A binder for this site on the Fur family transcriptional regulator of Klebsiella pneumoniae faces a mixed chemical problem. Arginines and lysines share a largely helical surface with acidic, aromatic and aliphatic groups, and every charge that becomes buried needs a partner to replace the water it loses.

Target: MIESKKIRISPLRERVYNFVSHAKEKGPSAYQILELMKKYNPNAKPATVYRSLDYLQQAGIIVKIECCSKFIKKNNLSSDV

Starting antibody Fv: VH: QVQLQQSGAELSKPGASVKMSCKASGYTSTNYLMHWIKQRPGQGLEWIGYIYPEDGHTEYNQNFKDKATLTADKSSSTAYMELSSLTSEDSAVYYCARDSDAIDYWGQGTTLTVSS VL: DIQLTQSPSSLAVSAGDNVTMSCKSSQSVYDSEEGHDFLAWYQQKPGQSPKLLIYWADTRFSGVPDRFTGSGSGTDFTLTISRVQVEDLAIYYCHQSDDLSTFGGGTKLEIK

Folding the sequences together gives this model.
């Protein structure tokens, strides 16, 4: 097994990432992610969603589009080969 | 480095309101929750609530819902707390603090004195 | 409401001693979706703001000496300070954030 420093994403963080990564075009806002989370778990806590977005941004996996307060996966911004 | 600079000490009368500030630097403040915590002289820490500055979402301790109002100004990286209908029980040090995986950095505190 | 009960409320020890203090929660603070116990420990020295020592029950915050150790799970948690030093004089608070946030009442550590 190859382990990297960026390795362990909790089930909750993975679910937040999946919402962001499967969005087309603009990506979701934090509010939209919370509403989606509540559909899977009505007891979803706002703080856990916000902490997940914080983690994913710090890890460089998603970025925030400042004009719209939306989140997209990082490779949607890159034209890297 | 992360720094939270809080506004200066306040002296107020019963029944008044006060608004204190917490200016964030050294990180992108809209990416993190900001908590507010009360500590009366010689007493423990009491959580007031948090705000997510990006969208203005707040959550409050039930005991503070009619006492505290949290707001944030994204352009100045500054969070605010307003306390209303002051009584002597509101005399305390008030901290702002950043949440990452836990509350990791605290401001220096703002001392509020409510005197008759 | 999740209540945190800390014990003892105070203790006094000699420099070089090992000390242990307890934090018990009224409900589990484990979140299976996050895979962590949302229990943290803070140190507040006289006249200072609190500082984070431990989060997720047992993870030391950056720059915290190895002599601070967190342990426990679910509802029962322990902070251990090995070879206590004079500068460890402080009040220690536990904190949960699995639900709305709560602090324990604190344990005051004095050094003889």
């Amino acid at each position: 097994m190859i382990e990297s420093k960026k390795i362990r994403i909790s089930p909750l963080r993975e679910r937040v990432y999946n919402f962001v990564s499967h969005a087309k075009e603009k990506g979701p806002s934090a509010y939209q992610i919370l509403e989606l989370m509540k559909k899977y778990n009505p007891n979803a806590k706002p703080a856990t969603v916000y902490r997940s977005l914080d983690y994913l941004q710090q890890a460089g996996i998603i970025v925030k589009i400042e004009c719209c307060s939306k989140f997209i996966k990082k490779n949607n911004l890159s034209s890297d080969v | 480095q992360v720094q939270l600079q809080q506004s200066g000490a306040e002296l107020s009368k019963p029944g008044a309101s006060v608004k204190m500030s917490c200016k964030a630097s050294g990180y992108t403040s809209t990416n993190y929750l900001m908590h507010w915590i009360k500590q009366r002289p010689g007493q423990g820490l009491e959580w007031i609530g948090y705000i997510y500055p990006e969208d203005g979402h707040t959550e409050y301790n039930q005991n503070f819902k009619d006492k505290a109002t949290l707001t944030a100004d994204k352009s100045s990286s500054t969070a605010y707390m307003e306390l209303s209908s002051l009584t002597s029980e509101d005399s305390a040090v008030y901290y702002c603090a950043r949440d990452s995986d836990a509350i990791d950095y605290w401001g220096q505190g703002t001392t509020l004195t409510v005197s008759s | 409401d999740i209540q945190l009960t800390q014990s003892p409320s105070s203790l006094a020890v000699s420099a070089g001693d090992n000390v242990t203090m307890s934090c018990k929660s009224s409900q589990s603070v484990y979140d299976s979706e996050e895979g962590h116990d949302f229990l943290a420990w803070y140190q507040q020295k006289p006249g200072q703001s609190p500082k984070l020592l431990i989060y997720w029950a047992d993870t030391r915050f950056s720059g915290v000496p190895d002599r601070f150790t967190g342990s426990g799970s679910g509802t029962d948690f322990t902070l251990t300070i090995s070879r206590v030093q004079v500068e460890d004089l402080a009040i220690y608070y536990c904190h949960q954030s699995d639900d709305l946030s709560t602090f324990g009442g604190g344990t005051k550590l004095e050094i003889k």

All structures and outcomes here were computed, not measured. The prefixes H: and L: mark the binder's heavy and light chains, target residues have no prefix, and numbering is sequential along each chain. Each variant was made from the best design so far, and its swaps were kept only if it ranked higher.

## Variant 1: A light-chain ring

L:F38L replaced a CDR-L1 phenylalanine that only grazed R51. The variant ranked lower than the starting design. Leucine made marginal contact with T48 and R51, while L:E34 settled against T48 and lost its hydrogen bond to S10. These small shifts did not clearly explain the result.

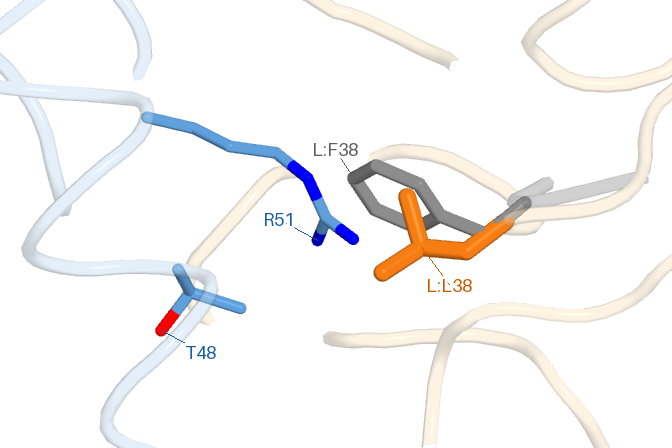
L:F38L beside T48 and R51, with the old side chain gray, the new one orange and target residues blue. Each close-up shows one of several predicted models, with close polar atoms joined by dashes; the text follows the consensus of the predictions, so the two can differ.

## Variant 2: An aspartate in CDR-H3

H:D99A removed a carboxylate that formed a salt bridge with R51. This single swap was predicted to diminish binding sharply, and no reliable pose emerged. The likely reason was that covering this arginine requires a countercharge.

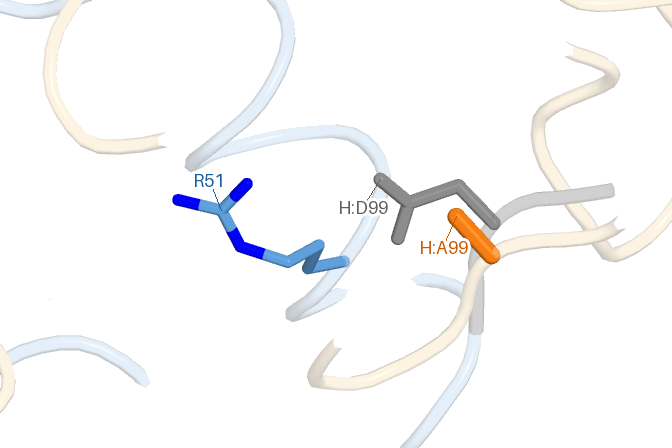
H:D99A beside target R51.

## Variant 3: Swaps across three loops

H:L33R changed a leucine resting on A47 and Y50, H:D99A the partner of R51, and H:S100I a serine hydrogen-bonded to D54. L:E34A removed a glutamate that contacted S10, L12 and R13. The combination ranked far lower and could not be placed with confidence. H:D99A alone may have been enough, so the other swaps could not be judged.

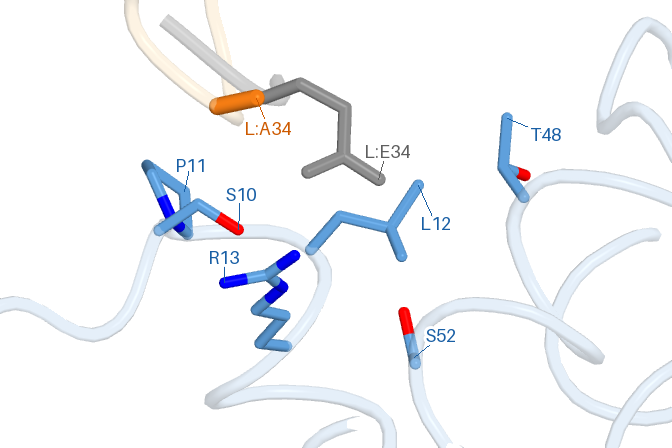
L:E34A near S10, L12 and R13, with the variant laid onto the earlier design's pose.

## Variant 4: Three amides

H:T28N and L:H36N changed residues without steady target contacts, while H:S100Q lengthened the serine bonded to D54. Together they were predicted to boost binding, and all were carried forward. H:N28 hydrogen-bonded to E66 and H:Q100 to Q58, although L:E34 lost its bond to S10. The amides' longer reach may have helped, but no swap was tested alone.

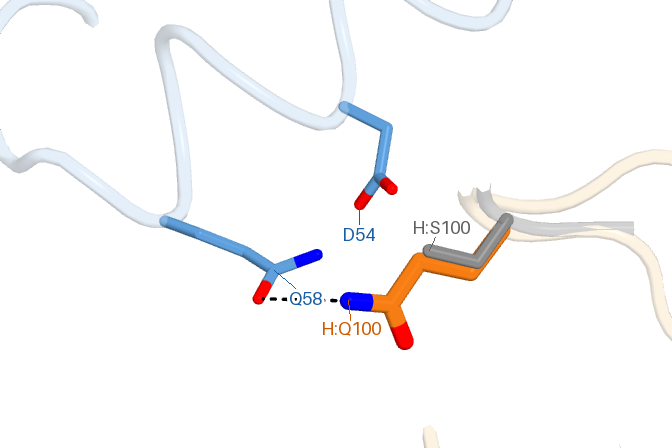
H:S100Q with target D54 and Q58.

## Variant 5: A glycine in CDR-L1

L:G35E added an acidic side chain where glycine had made no lasting contact. The variant ranked higher and became the best design so far. L:E35 lay against P11 and made a backbone hydrogen bond to R8. Elsewhere, L:E34 regained S10 and H:D55 packed against Y50. In this setting, the swap may have helped seat the loop along a basic stretch of the target.

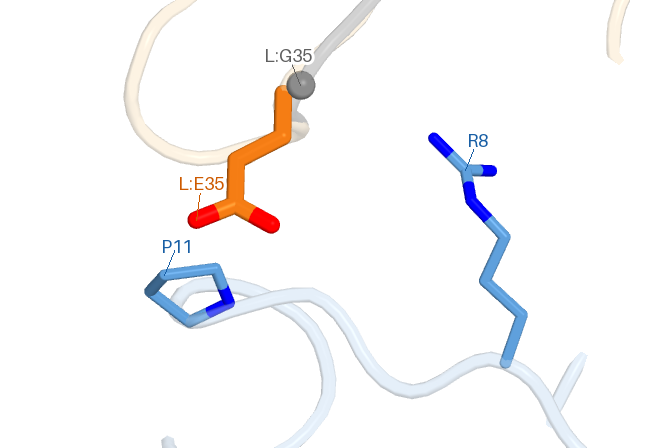
L:G35E beside target R8 and P11.

## Variant 6: Polar side chains on both chains

H:Y32H replaced a tyrosine hydrogen-bonded to D54 and Q58, and L:E34L the glutamate that engaged S10, L12 and R13. H:E59T altered a residue skimming P46, and L:S97A one whose backbone bonded to R51. The set was predicted to destabilize the complex greatly.

L:A97 kept the backbone bond, but H:H32 only brushed its partners and H:T59 had none. L:L34 still touched L12 but could not pair with S10 or R13. Lost polar contacts at H:32 and L:34 were plausible causes.

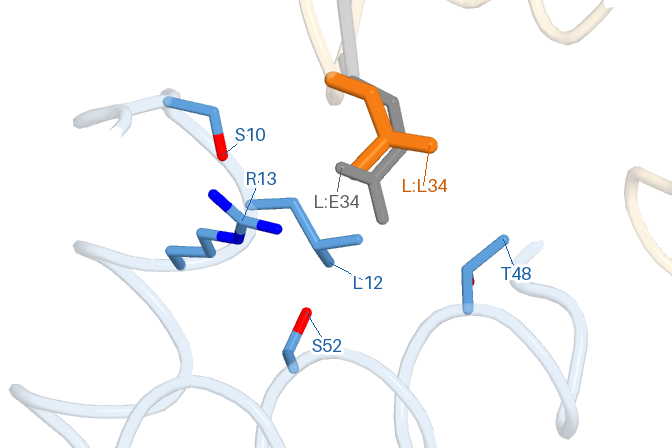
L:E34L among target S10, L12 and R13.

## Variant 7: A ring and two charge changes

H:Y52L replaced a ring lying against target Y50, L:E34Q neutralized the partner of R13, and L:N36K put a positive charge at a position grazing R8. This variant was predicted to bind far more weakly, and its pose was uncertain. Lost aromatic packing or a less acidic loop facing the arginines could have been responsible.

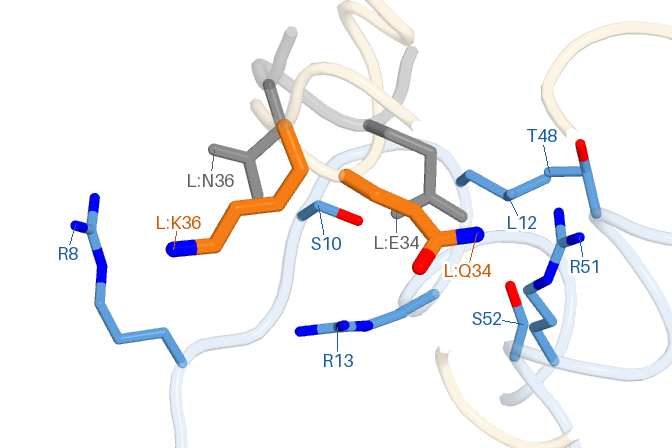
L:E34Q and L:N36K near target R8, S10, L12 and R13.

## Variant 8: Three aromatic positions

H:Y50F took the hydroxyl from a tyrosine that packed against A47 and bonded to its backbone. H:Y52D replaced the ring against target Y50, and L:F38Y added a hydroxyl near R51. The variant ranked far lower, with no dependable model of the complex. Putting a charge in place of a packing ring was one possible cost.

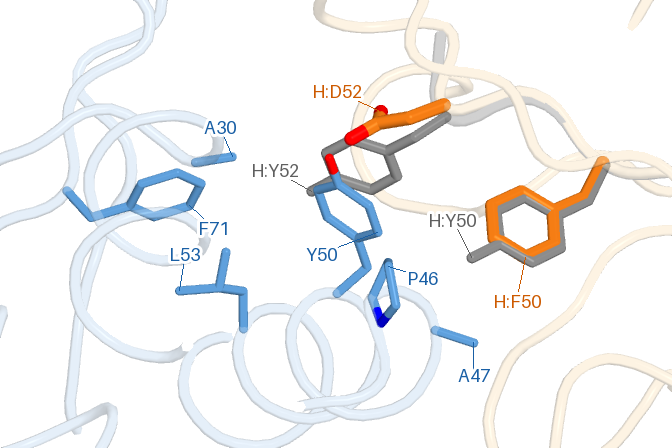
H:Y52D and H:Y50F near target P46, A47 and Y50, with the variant laid onto the earlier design's pose.

## Variant 9: A shorter acid

H:E54D shortened a glutamate that paired with K64, hydrogen-bonded to S69 and sat near the like-charged E66. The ranking was essentially unchanged, and the swap was not kept. Aspartate preserved both bonds while losing the packing against S69 and the close approach to E66, effects that may have cancelled.

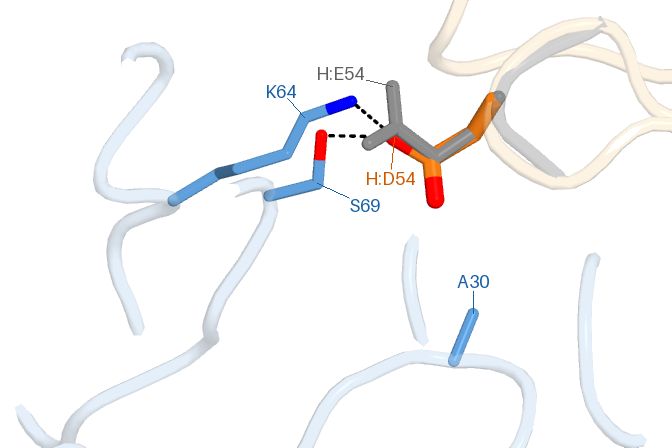
H:E54D with target A30, K64 and S69.

## Variant 10: CDR-H2 and CDR-L3

H:Y52H and H:D55E changed two residues contacting target Y50, while L:D98G removed a salt bridge to K45. Binding was predicted to diminish steeply.

H:H52 gained a hydrogen bond to D54 and H:E55 a salt bridge to K64. However, H:T30 and H:N31 lost K64, H:N28 lost E66, and L:G98 held K45 only through a backbone bond. The new contacts apparently did not repay those given up.

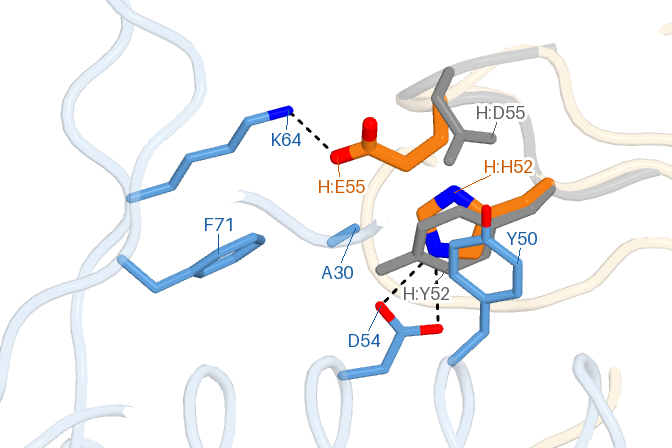
H:D55E and H:Y52H near target Y50, D54 and K64, with the old binder laid onto the new pose.

## Variant 11: Two tyrosines and a serine

H:Y50H and H:Y52L replaced the tyrosines against target A47 and Y50, and L:S97D changed a residue whose backbone bonded to R51. The result ranked far lower. No trustworthy pose was available to show why, though disrupted packing on the target helix was a reasonable suspect.

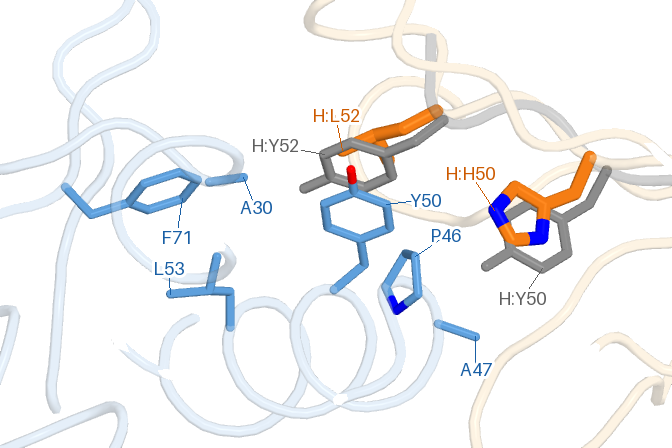
H:Y52L and H:Y50H near target P46, A47 and Y50.

## Variant 12: CDR-H1 and its neighbours

H:Y32E changed the partner of D54 and Q58, while H:L33P and H:Y52A changed residues lying against target Y50. L:D31G removed a salt bridge to K45. Together they were predicted to destabilize the complex severely, leaving its geometry unresolved. Lost packing, lost charge pairing or a loop strained by proline could each have contributed.

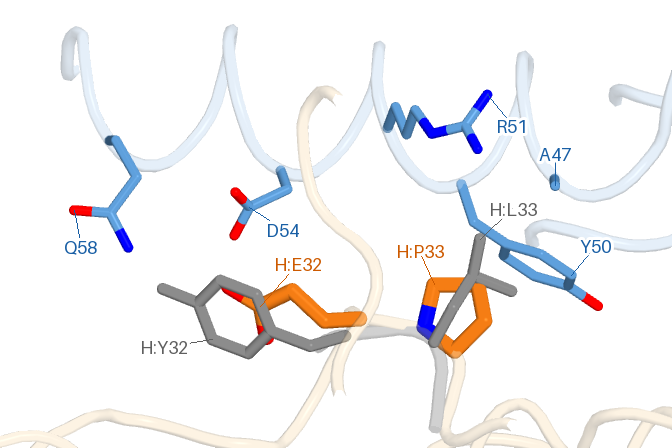
H:L33P and H:Y32E with target A47, Y50, D54 and Q58.

## Variant 13: Size and polarity

H:Y32S shrank the tyrosine bonded to D54 and Q58, and H:E54D shortened the partner of K64. H:D55I replaced an aspartate hydrogen-bonded to Y50, and L:N36H restored histidine near R8. The variant was predicted to bind more tightly, and all four swaps were kept.

H:S32 still bonded to target D54, H:D54 retained K64, and L:H36 made no steady contact. H:I55 nestled against A30, Y31 and Y50, while H:H57 now hydrogen-bonded to Y50. Isoleucine plausibly suited this nonpolar patch, though its contribution was not isolated.

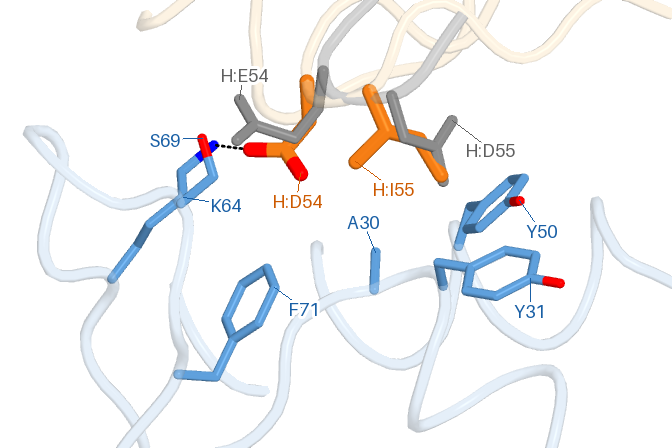
H:E54D and H:D55I among target A30, Y31, Y50 and K64.

## Variant 14: Revisiting L:35

L:E35G removed the glutamate that now formed a salt bridge with R8 and rested on P11. The variant ranked about level, so glutamate stayed. Glycine made no steady contact, which left the tie unexplained. The earlier benefit of glutamate may have depended on the rest of the design.

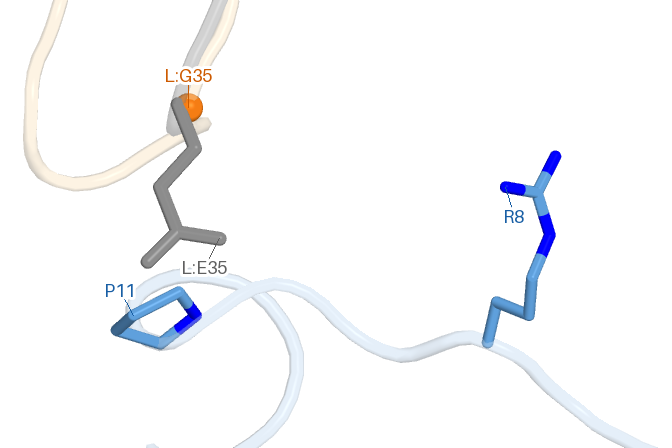
L:E35G beside target R8 and P11.

## Variant 15: Acid lengths and two leucines

L:E34D shortened the partner of R13, and L:D98E lengthened that of K45. H:T30L replaced a threonine bonded to K64, and L:F38L the ring grazing R51. The variant ranked lower and was set aside. Both altered acids lost their salt bridges, H:L30 lost K64, and H:Y50 and L:D99 lost their bonds to the A47 backbone. Keeping a charge apparently did not suffice when its reach changed.

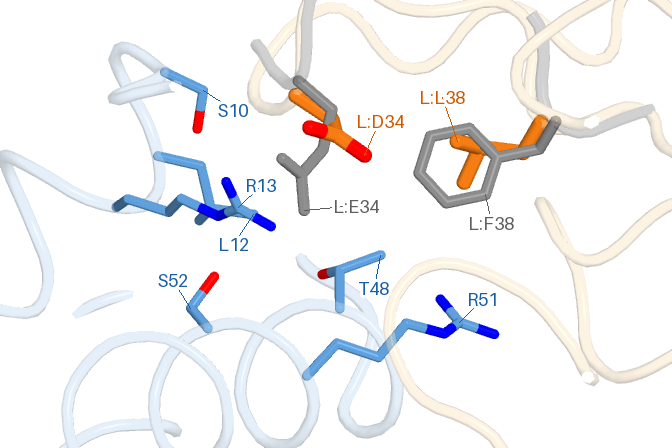
L:E34D and L:F38L near target S10, L12, R13 and R51.

## What the predictions favored

Variant 13 was the best design overall and ranked far higher than the start. It carried H:T28N, H:Y32S, H:E54D, H:D55I, H:S100Q and L:G35E, and its interface was modelled with confidence.

Final design: VH: QVQLQQSGAELSKPGASVKMSCKASGYNSTNSLMHWIKQRPGQGLEWIGYIYPDIGHTEYNQNFKDKATLTADKSSSTAYMELSSLTSEDSAVYYCARDQDAIDYWGQGTTLTVSS VL: DIQLTQSPSSLAVSAGDNVTMSCKSSQSVYDSEEEHDFLAWYQQKPGQSPKLLIYWADTRFSGVPDRFTGSGSGTDFTLTISRVQVEDLAIYYCHQSDDLSTFGGGTKLEIK

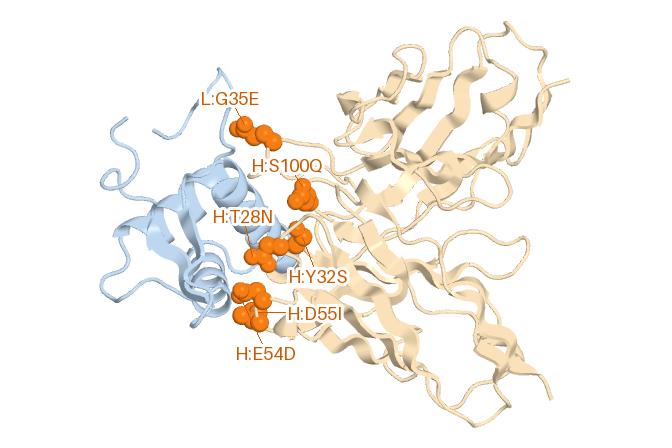
The whole final complex, with the target pale blue, the binder pale orange and side chains that differ from the start as orange spheres.

The predictions favored well-placed acids facing the target's basic residues. The clearest case was H:D99 with R51. Others were L:E34 and H:D101 with R13, L:E33 with R15, L:D98 with K45, and either acid at H:54 with K64. The pairing of L:E35 with R8 appeared dispensable in the final design.

Around target A47 and Y50, they favored nonpolar and aromatic packing from H:L33, H:Y50, H:Y52, H:I55 and H:H57. Neutral polar side chains at H:28, H:30, H:31, H:32 and H:100 supplied hydrogen bonds to E66, K64, Q57 and D54.

The predictions argued against removing the acid at H:99 or putting leucine at L:38. Every variant that altered L:E34, L:D98, H:Y50 or H:Y52 also ranked lower, although always with other swaps present, so the cautious choice is to preserve those acids at their original lengths and keep both tyrosines.